User: The target is an RNA-binding protein from Clostridiaceae bacterium.

Target sequence: MTSFVHDIRPGMVVRSVAGHDKNSSYLVLQTAADRVWLCDGSSRPVSKLKLKNVRHVRIVDPDEQTEFLEDLQKLGDDGQKNARIRQLLSPYNLKHPLNPARNEGGT

Starting minibinder: PPLSARAIVDQIADIVAPLGPGAGGDPDETDMDRMVRLLQKRKDISPELLAAIIAINKDPNASQVEKFRRILAAADAEDAQ

A model of the two together, with the target as the first chain:
């Protein structure tokens, strides 16, 4: 009997919750058993997917992005694929404070 | 107690997870290549399983995910014996 607490599928956006890449966001490209193969279009391009355990990621966007994945397959160049993935992930990577220090009139 | 074949593969996959691109000096090395290289250094993996894993990783027509699935299946088959 298989547990379904880790229902991660290709096309979803996930965030790492452990390791040096904690809080990094990735597109899930493939899954196998309790592992996910992740891409961010930058340090982990489509040619060098990051392998992680499902327990070390959390779903940030459960939309499987099926049309986006189909569009990626039509691109003939890895650089184009990586650029599109970076654009997809940009909103999720902007959740970190950009400038937490502010000009304040009093201490 | 001794680790099952599946547990050995799982441990190595977890060791690879924190490694950045180009760790180990080869910028073209994939996480699958790193897994296989580290598995070759293990002393508690059967020679038959290791040979199968090496052969699976050499398949030029298999994706990284297909290689991983076949490696897990090989480990599970050994554990079932």
């Amino acid at each position: 009997m298989t547990s379904f607490v880790h229902d991660i599928r290709p096309g979803m956006v996930v965030r790492s919750v452990a390791g040096h890449d904690k809080n990094s966001s990735y597109l899930v490209l493939q899954t196998a058993a309790d592992r996910v193969w992740l891409c961010d279009g930058s340090s982990r391009p489509v040619s060098k997917l990051k392998l992680k355990n499902v327990r070390h990621v959390r779903i940030v966007d459960p939309d499987e992005q099926t049309e986006f994945l189909e569009d990626l397959q039509k691109l003939g160049d890895d650089g184009q694929k990586n650029a599109r993935i970076r654009q997809l992930l940009s909103p999720y990577n902007l959740k970190h404070p950009l400038n937490p220090a502010r000009n304040e009139g009093g201490t | 107690p001794p680790l099952s074949a599946r547990a050995i593969v799982d441990q190595i996959a977890d060791i690879v997870a924190p490694l950045g691109p180009g760790a180990g000096g080869d910028p073209d090395e994939t996480d699958m290549d790193r897994m296989v290289r580290l598995l070759q250094k293990r002393k508690d993996i059967s020679p038959e399983l290791l040979a199968a894993i090496i052969a699976i990783n050499k398949d030029p027509n298999a994706s990284q995910v297909e290689k991983f699935r076949r490696i897990l299946a090989a480990a599970d088959a050994e554990d079932a014996q």

Advisor: All structures and binding effects here are predictions from modelled interfaces, not measurements.

User: Suppose the binder has arginine 69 changed to isoleucine. Does it become a poorer binder?

Advisor: No, it is predicted to be about as good, so the starting design remains the parent sequence. Arg69, in helix 4, lies against target Ala32 and hydrogen-bonds to the backbone of target Thr31. Isoleucine keeps only the packing, which suggests the hydrogen bond is dispensable.

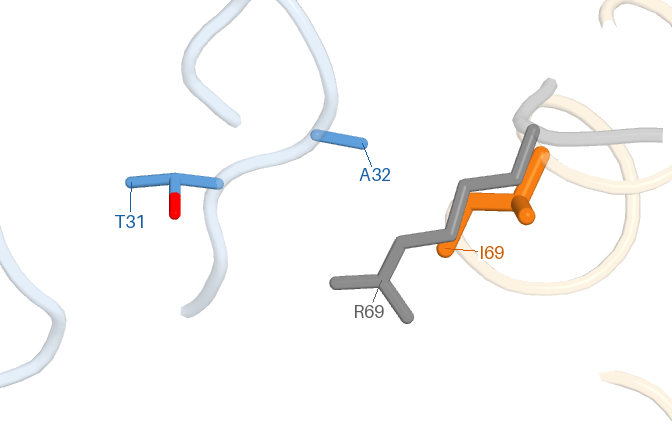
Arginine 69 to isoleucine near target Thr31 and Ala32, with the old side chain gray, the new one orange and target residues blue. Only one of the repeated predictions is pictured each time, with dashes for its possible hydrogen bonds; the text counts only contacts that most of the models share.

User: With alanine 13 to valine and phenylalanine 68 to methionine, is binding tightened or loosened?

Advisor: Loosened, by the look of the prediction. In the parent, Ala13 in helix 1 grazes target Arg35 and Leu51, while Phe68 in helix 4 rests on target Arg35 and Trp37. The candidate has no reliable modelled pose, and neither mutation can be singled out.

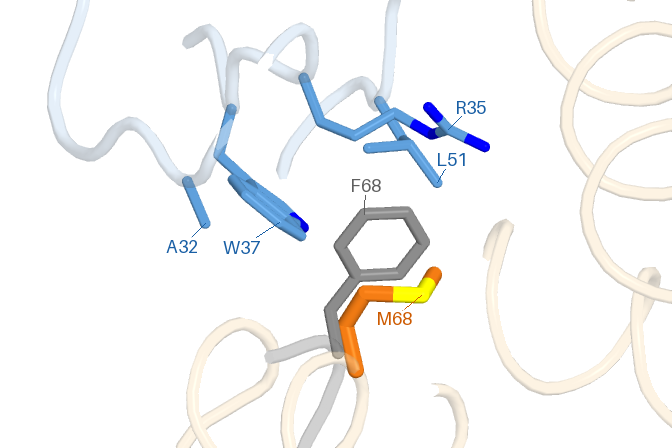
Phenylalanine 68 to methionine, with target Ala32, Arg35, Trp37 and Leu51.

User: Does leucine 72 to alanine lose or gain affinity relative to the parent sequence?

Advisor: It loses predicted affinity, and its placement becomes uncertain. Leu72 in helix 4 only brushes target Ala33, which hardly explains the loss. Its bulk may support the binder's own fold.

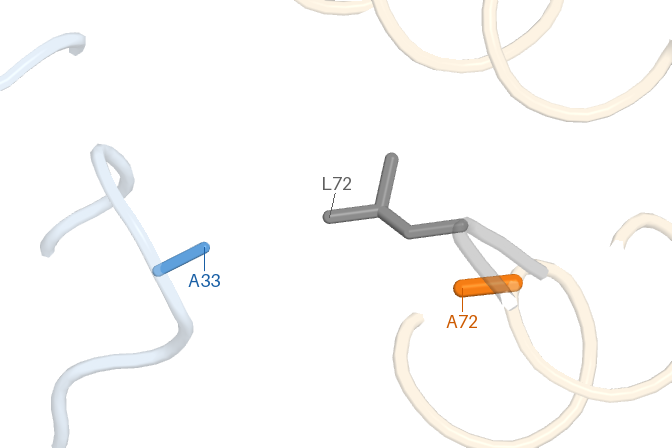
Leucine 72 to alanine, with target Ala33.

User: I'm deciding whether to order leucine 19 to glutamate. Does it bind better or worse?

Advisor: Better; predicted binding improves, and this becomes the parent sequence. Leu19, in a loop, hydrogen-bonds through its backbone to target Arg44 and Lys50, whereas Glu19 just skims target His20. Binder Asp14 gains a hydrogen bond to target Asn53, but binder Val16 and Ala17 lose their backbone bonds to target Lys50, and binder Pro21 leaves target Arg44. These contacts don't explain the gain, though negative charge may suit this basic surface.

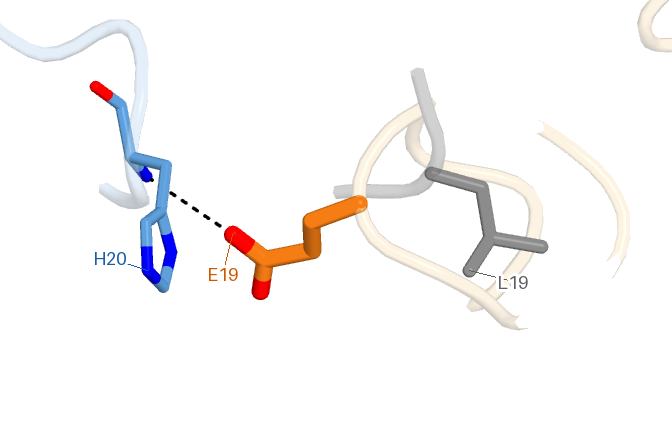
Leucine 19 to glutamate, with target His20.

User: Would glutamate 29 to phenylalanine plus arginine 69 to histidine hurt the binder's grip?

Advisor: Yes, predicted binding weakens greatly. Loop position 29 scarcely reaches target Lys48 with either side chain, and His69 packs against target Ala32, which Arg69 only grazes in this parent. A few contacts even appear elsewhere, so the interface offers no clear explanation, and the blame can't be divided.

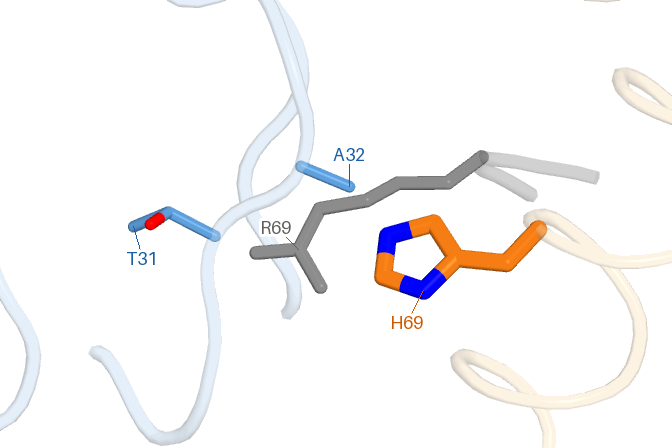
Arginine 69 to histidine, with target Thr31 and Ala32.

User: Should phenylalanine 68 to methionine, alone, count as a gain-of-binding mutation?

Advisor: No, it brings a large predicted loss. Methionine keeps target Trp37 and reaches target Leu51 but gives up target Arg35, which also loses its backbone hydrogen bond with binder Asp10. A flat aromatic ring probably fits against arginine and tryptophan better than a flexible chain does.

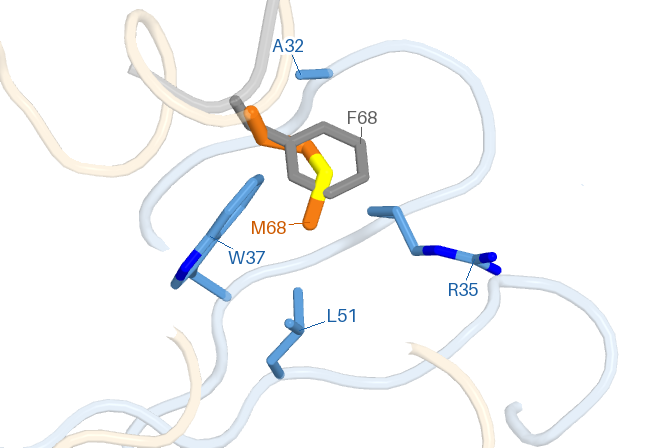
Phenylalanine 68 to methionine, with target Ala32, Arg35, Trp37 and Leu51.

User: Suppose proline 18 to methionine and glycine 20 to aspartate are both present. Is this a poorer binder?

Advisor: No, a far better one in the prediction, and it becomes the parent sequence. Neither original residue holds a steady contact. Met18, at the end of helix 1, packs against target Ala18, Gly19 and His56 and forms a backbone-to-backbone hydrogen bond with target His20, which the binder's loop residue Asp20 also touches.

Binder Val16 and Ala17 regain their bonds to target Lys50, and Ala17 meets target Lys52, though binder Asp14 lets go of target Asn53. Replacing proline frees a backbone NH and adds reach, which may help, but the two mutations share the credit.

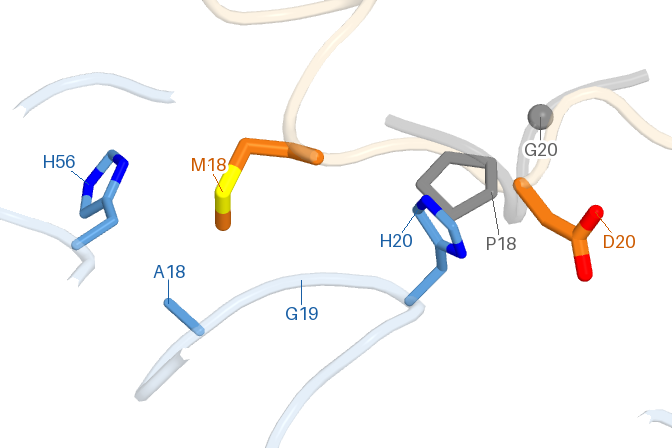
Proline 18 to methionine and glycine 20 to aspartate, with the old binder laid onto the new pose beside target Ala18, Gly19, His20 and His56.

User: With aspartate 14 to valine, is binding tightened or loosened?

Advisor: Loosened, according to the model. Asp14 in helix 1 forms salt bridges with target Arg35 and Arg55, while valine makes no lasting contact. A nonpolar side chain seems a poor match for this charged patch.

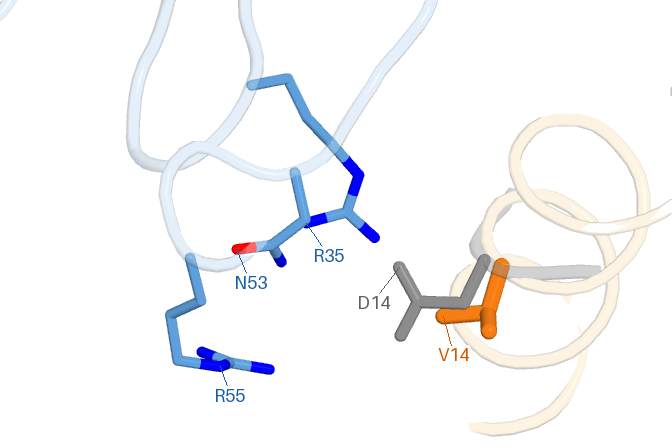
Aspartate 14 to valine, with target Arg35, Asn53 and Arg55.

User: Does alanine 13 to aspartate lose or gain affinity?

Advisor: It loses a great deal of predicted affinity. Unlike alanine, Asp13 forms a salt bridge with target Arg35, but that arginine loses its bridge to binder Asp14 and its backbone bond with binder Asp10. Binder Val16's bond to target Lys50 also goes. The new carboxylate apparently competes for an arginine that is already well partnered.

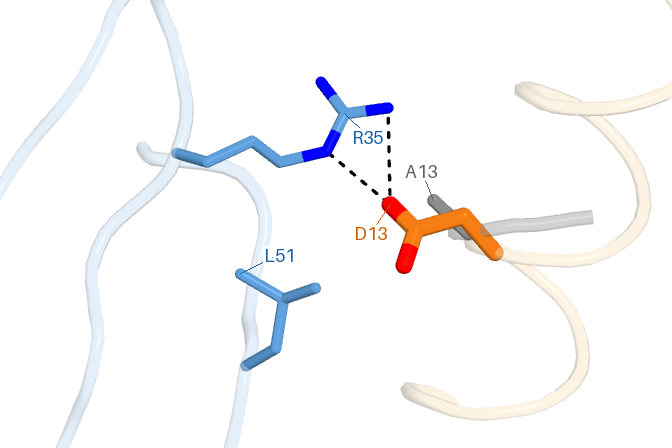
Alanine 13 to aspartate, with target Arg35 and Leu51.

User: I'm considering ordering aspartate 14 to isoleucine with aspartate 31 to tryptophan. Does that bind better or worse?

Advisor: Much worse; predicted binding drops and no dependable pose emerges. In the parent, Asp31 in helix 2 forms salt bridges with target Arg44 and Lys50 and hydrogen-bonds to the backbone of target Leu51. Swapping both acids for bulky hydrophobic residues plausibly removes two polar anchors, though their separate costs are unknown.

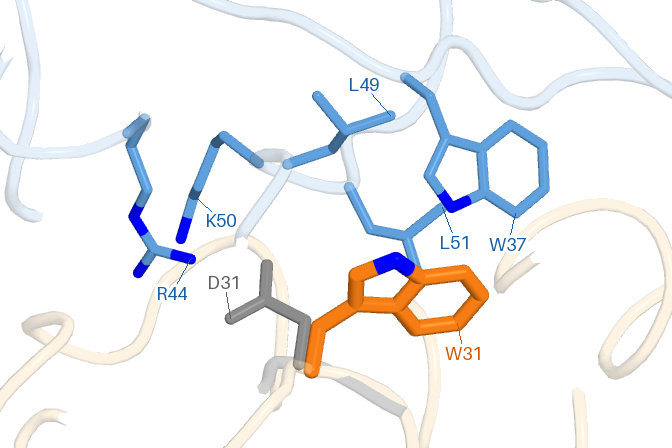
Aspartate 31 to tryptophan, laid onto the earlier design's pose, with target Trp37, Arg44, Leu49, Lys50 and Leu51.

User: Would aspartate 14 to glutamate hurt the grip?

Advisor: No, predicted binding holds steady, and the parent stays. Glutamate preserves the bridges to target Arg35 and Arg55 and adds a hydrogen bond to target Asn53, while binder Asp31 stops packing against target Lys50. Either length of acid seems to fit.

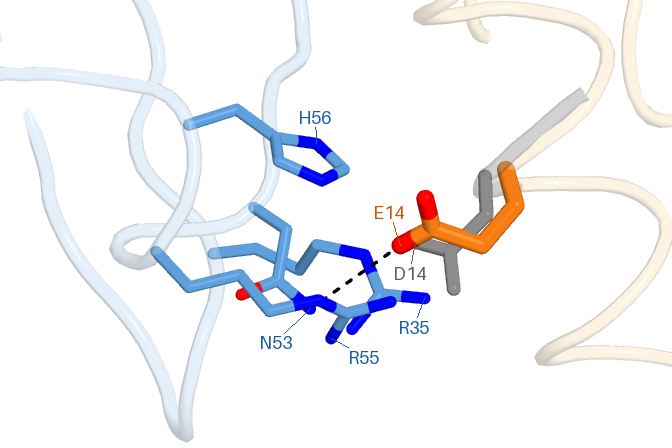
Aspartate 14 to glutamate, with target Arg35, Asn53, Arg55 and His56.

User: Should phenylalanine 68 to alanine be considered a gain-of-binding mutation?

Advisor: No, it loses binding in the model. Alanine still touches target Trp37 but no longer target Arg35, and binder Val16 and Asp31 both release target Lys50. Removing the ring may unsettle the wider interface.

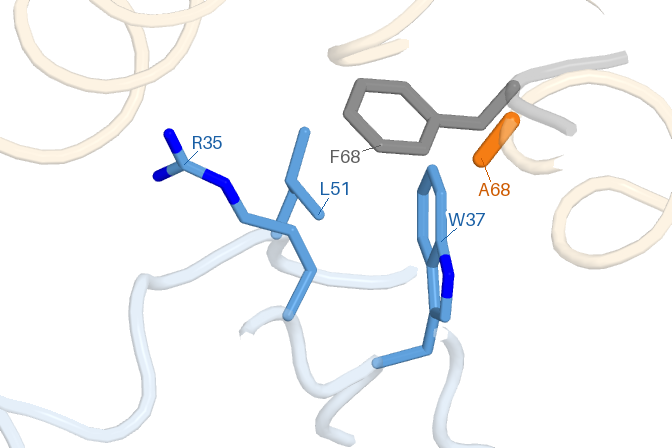
Phenylalanine 68 to alanine, with target Arg35, Trp37 and Leu51.

User: Suppose the mutation is phenylalanine 68 to glutamine. Is this a poorer binder?

Advisor: Yes, it is predicted to be poorer. Glutamine also keeps target Trp37 and loses target Arg35. Small, polar and flexible hydrophobic replacements all drop that contact, which points to the ring's shape as the useful feature.

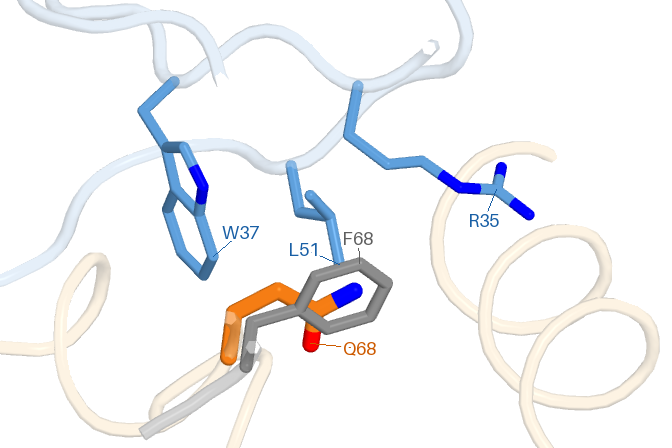
Phenylalanine 68 to glutamine, with target Arg35, Trp37 and Leu51.

User: With valine 16 to serine, is binding tightened or loosened?

Advisor: Loosened, going by the prediction. Val16 in helix 1 bonds to target Lys50 through its backbone. With serine, that bond and binder Asp31's bridge to the same lysine disappear, despite new contacts elsewhere with target His20 and His56. Valine's side chain may help hold the backbone in position.

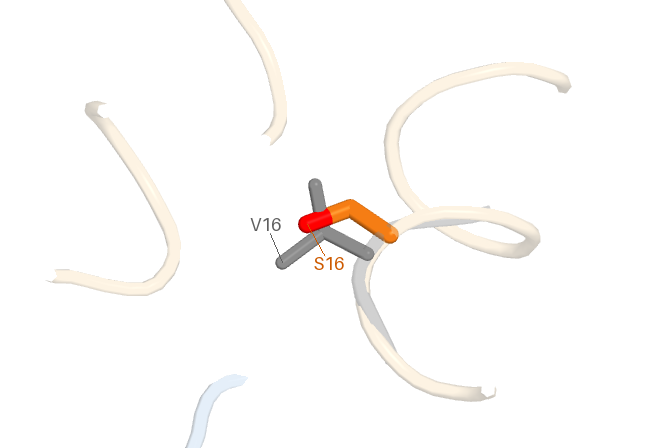
Valine 16 to serine, with no target residue close enough to be drawn.

User: Does leucine 72 to isoleucine lose or gain affinity?

Advisor: Neither is predicted, so the parent stays. The faint contact with target Ala33 vanishes, as does binder Asp31's packing against target Lys50. Since isoleucine is tolerated and alanine is not, hydrophobic bulk probably matters more here than touching the target.

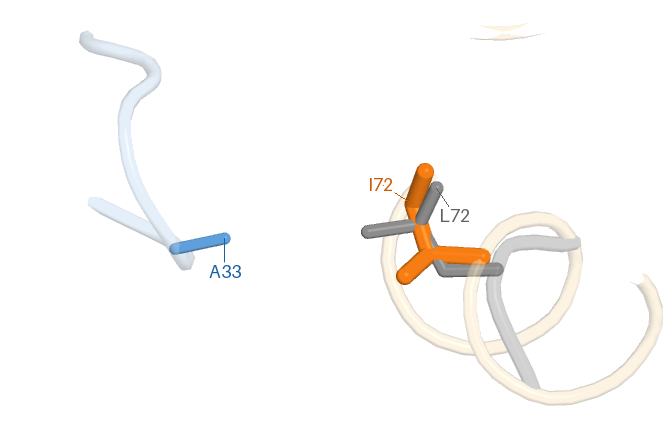
Leucine 72 to isoleucine, with target Ala33.

User: If I order alanine 17 to aspartate, should I expect better or worse binding?

Advisor: Better; computed binding improves, making this the parent sequence. Asp17 in helix 1 keeps alanine's backbone bond to target Lys50 and its packing against target Lys52. It adds a salt bridge to that Lys52 and hydrogen bonds to target His56 and the backbone of target Asn53, although binder Asp31 stops packing against target Lys50. Unlike Asp13, this carboxylate seems to find partners without taking them from its neighbours.

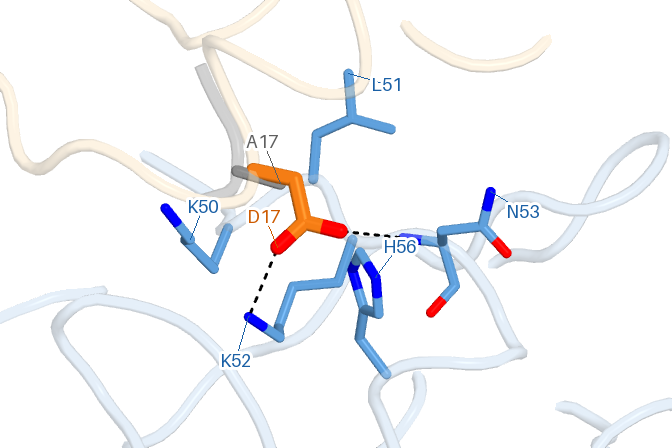
Alanine 17 to aspartate, with target Lys50, Leu51, Lys52, Asn53 and His56.

User: Would aspartate 14 to asparagine plus aspartate 26 to glutamate hurt the grip?

Advisor: No, binding is expected to hold steady, and the parent stays. Asn14 gives up the bridge to target Arg35 and the hydrogen bond to target Asn53, while loop position 26 loses a marginal contact with target Lys48. Binder Asp10 also ceases to sit near the like-charged target Asp34, perhaps compensating. In this setting, polarity without charge may suffice at position 14.

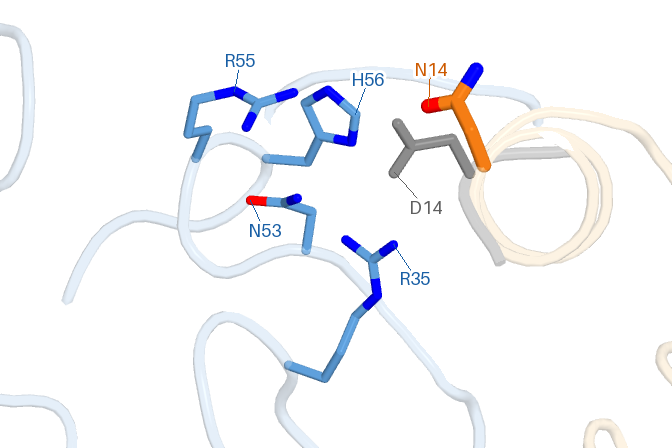
Aspartate 14 to asparagine, with target Arg35, Asn53, Arg55 and His56.

User: Should aspartate 20 to methionine with aspartate 26 to arginine count as a gain of binding?

Advisor: No, predicted binding is neutral, and the parent is kept. Met20 lies against target His20 just as aspartate does, and Arg26 loses only the light touch on target Lys48. Neither loop position appears to need its negative charge.

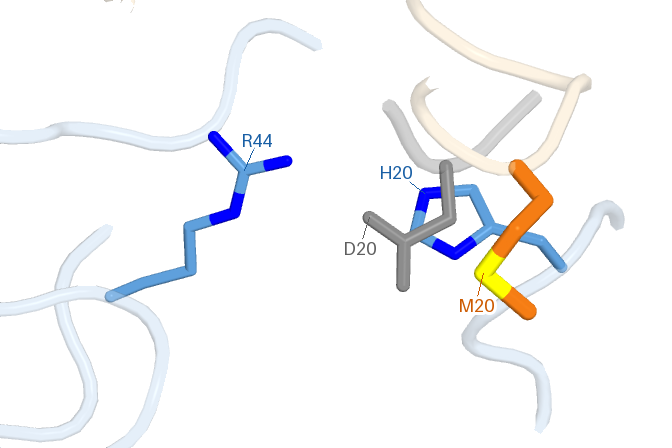
Aspartate 20 to methionine, with target His20 and Arg44.

User: Suppose methionine 32 to isoleucine is present. Does the binder become poorer?

Advisor: No, it is predicted to be better, and the mutation is kept. Met32 in helix 2 only grazes target Trp37 in the parent, whereas isoleucine packs against it, and binder Phe68 gains contact with target Ala32. The stiffer, branched side chain probably seats more snugly on the indole ring.

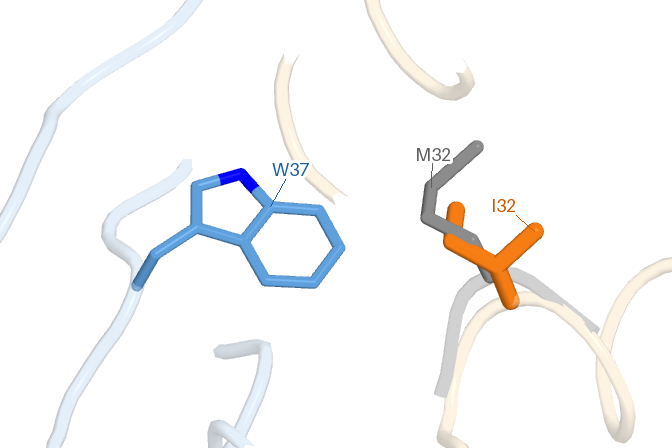
Methionine 32 to isoleucine, with target Trp37.

User: Which design is best overall?

Advisor: This last candidate, which has a confidently modelled interface and far better predicted binding than the start. It carries alanine 17 to aspartate, proline 18 to methionine, leucine 19 to glutamate, glycine 20 to aspartate and methionine 32 to isoleucine.

Final sequence: PPLSARAIVDQIADIVDMEDPGAGGDPDETDIDRMVRLLQKRKDISPELLAAIIAINKDPNASQVEKFRRILAAADAEDAQ

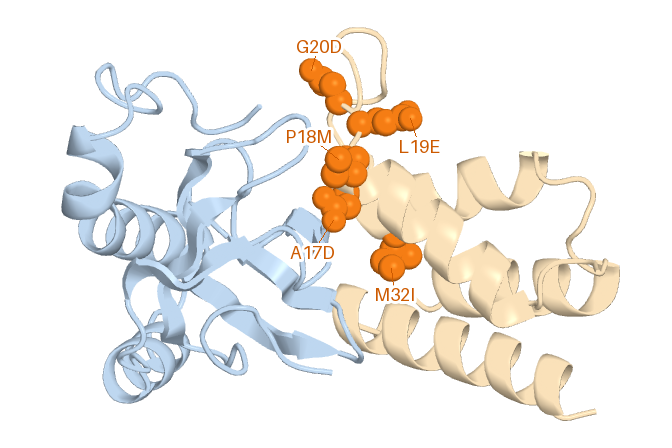
The final complex, with the target pale blue, the binder pale orange and side chains that differ from the start as orange spheres.

User: What does this target want from a binder?

Advisor: The predictions favor hydrophobic packing around target Trp37, supplied by the binder's aromatic Phe68 and branched Ile32, with Gln64 and Val65 alongside. They also favor well-placed acids: binder Asp17 at target Lys52 and His56, Asp31 at target Arg44, and Asp10 with a polar residue at position 14 near target Arg35.

The binder's Met18, Glu19 and Asp20 belong to favored designs, though Met18 is never tested alone and positions 20 and 26 look permissive. Val16 and a bulky aliphatic residue at 72 are worth keeping, probably as structural support.

The predictions argue against replacing the Phe68 ring, making position 14 hydrophobic, or putting an acid at 13, where a new salt bridge comes at the expense of existing ones.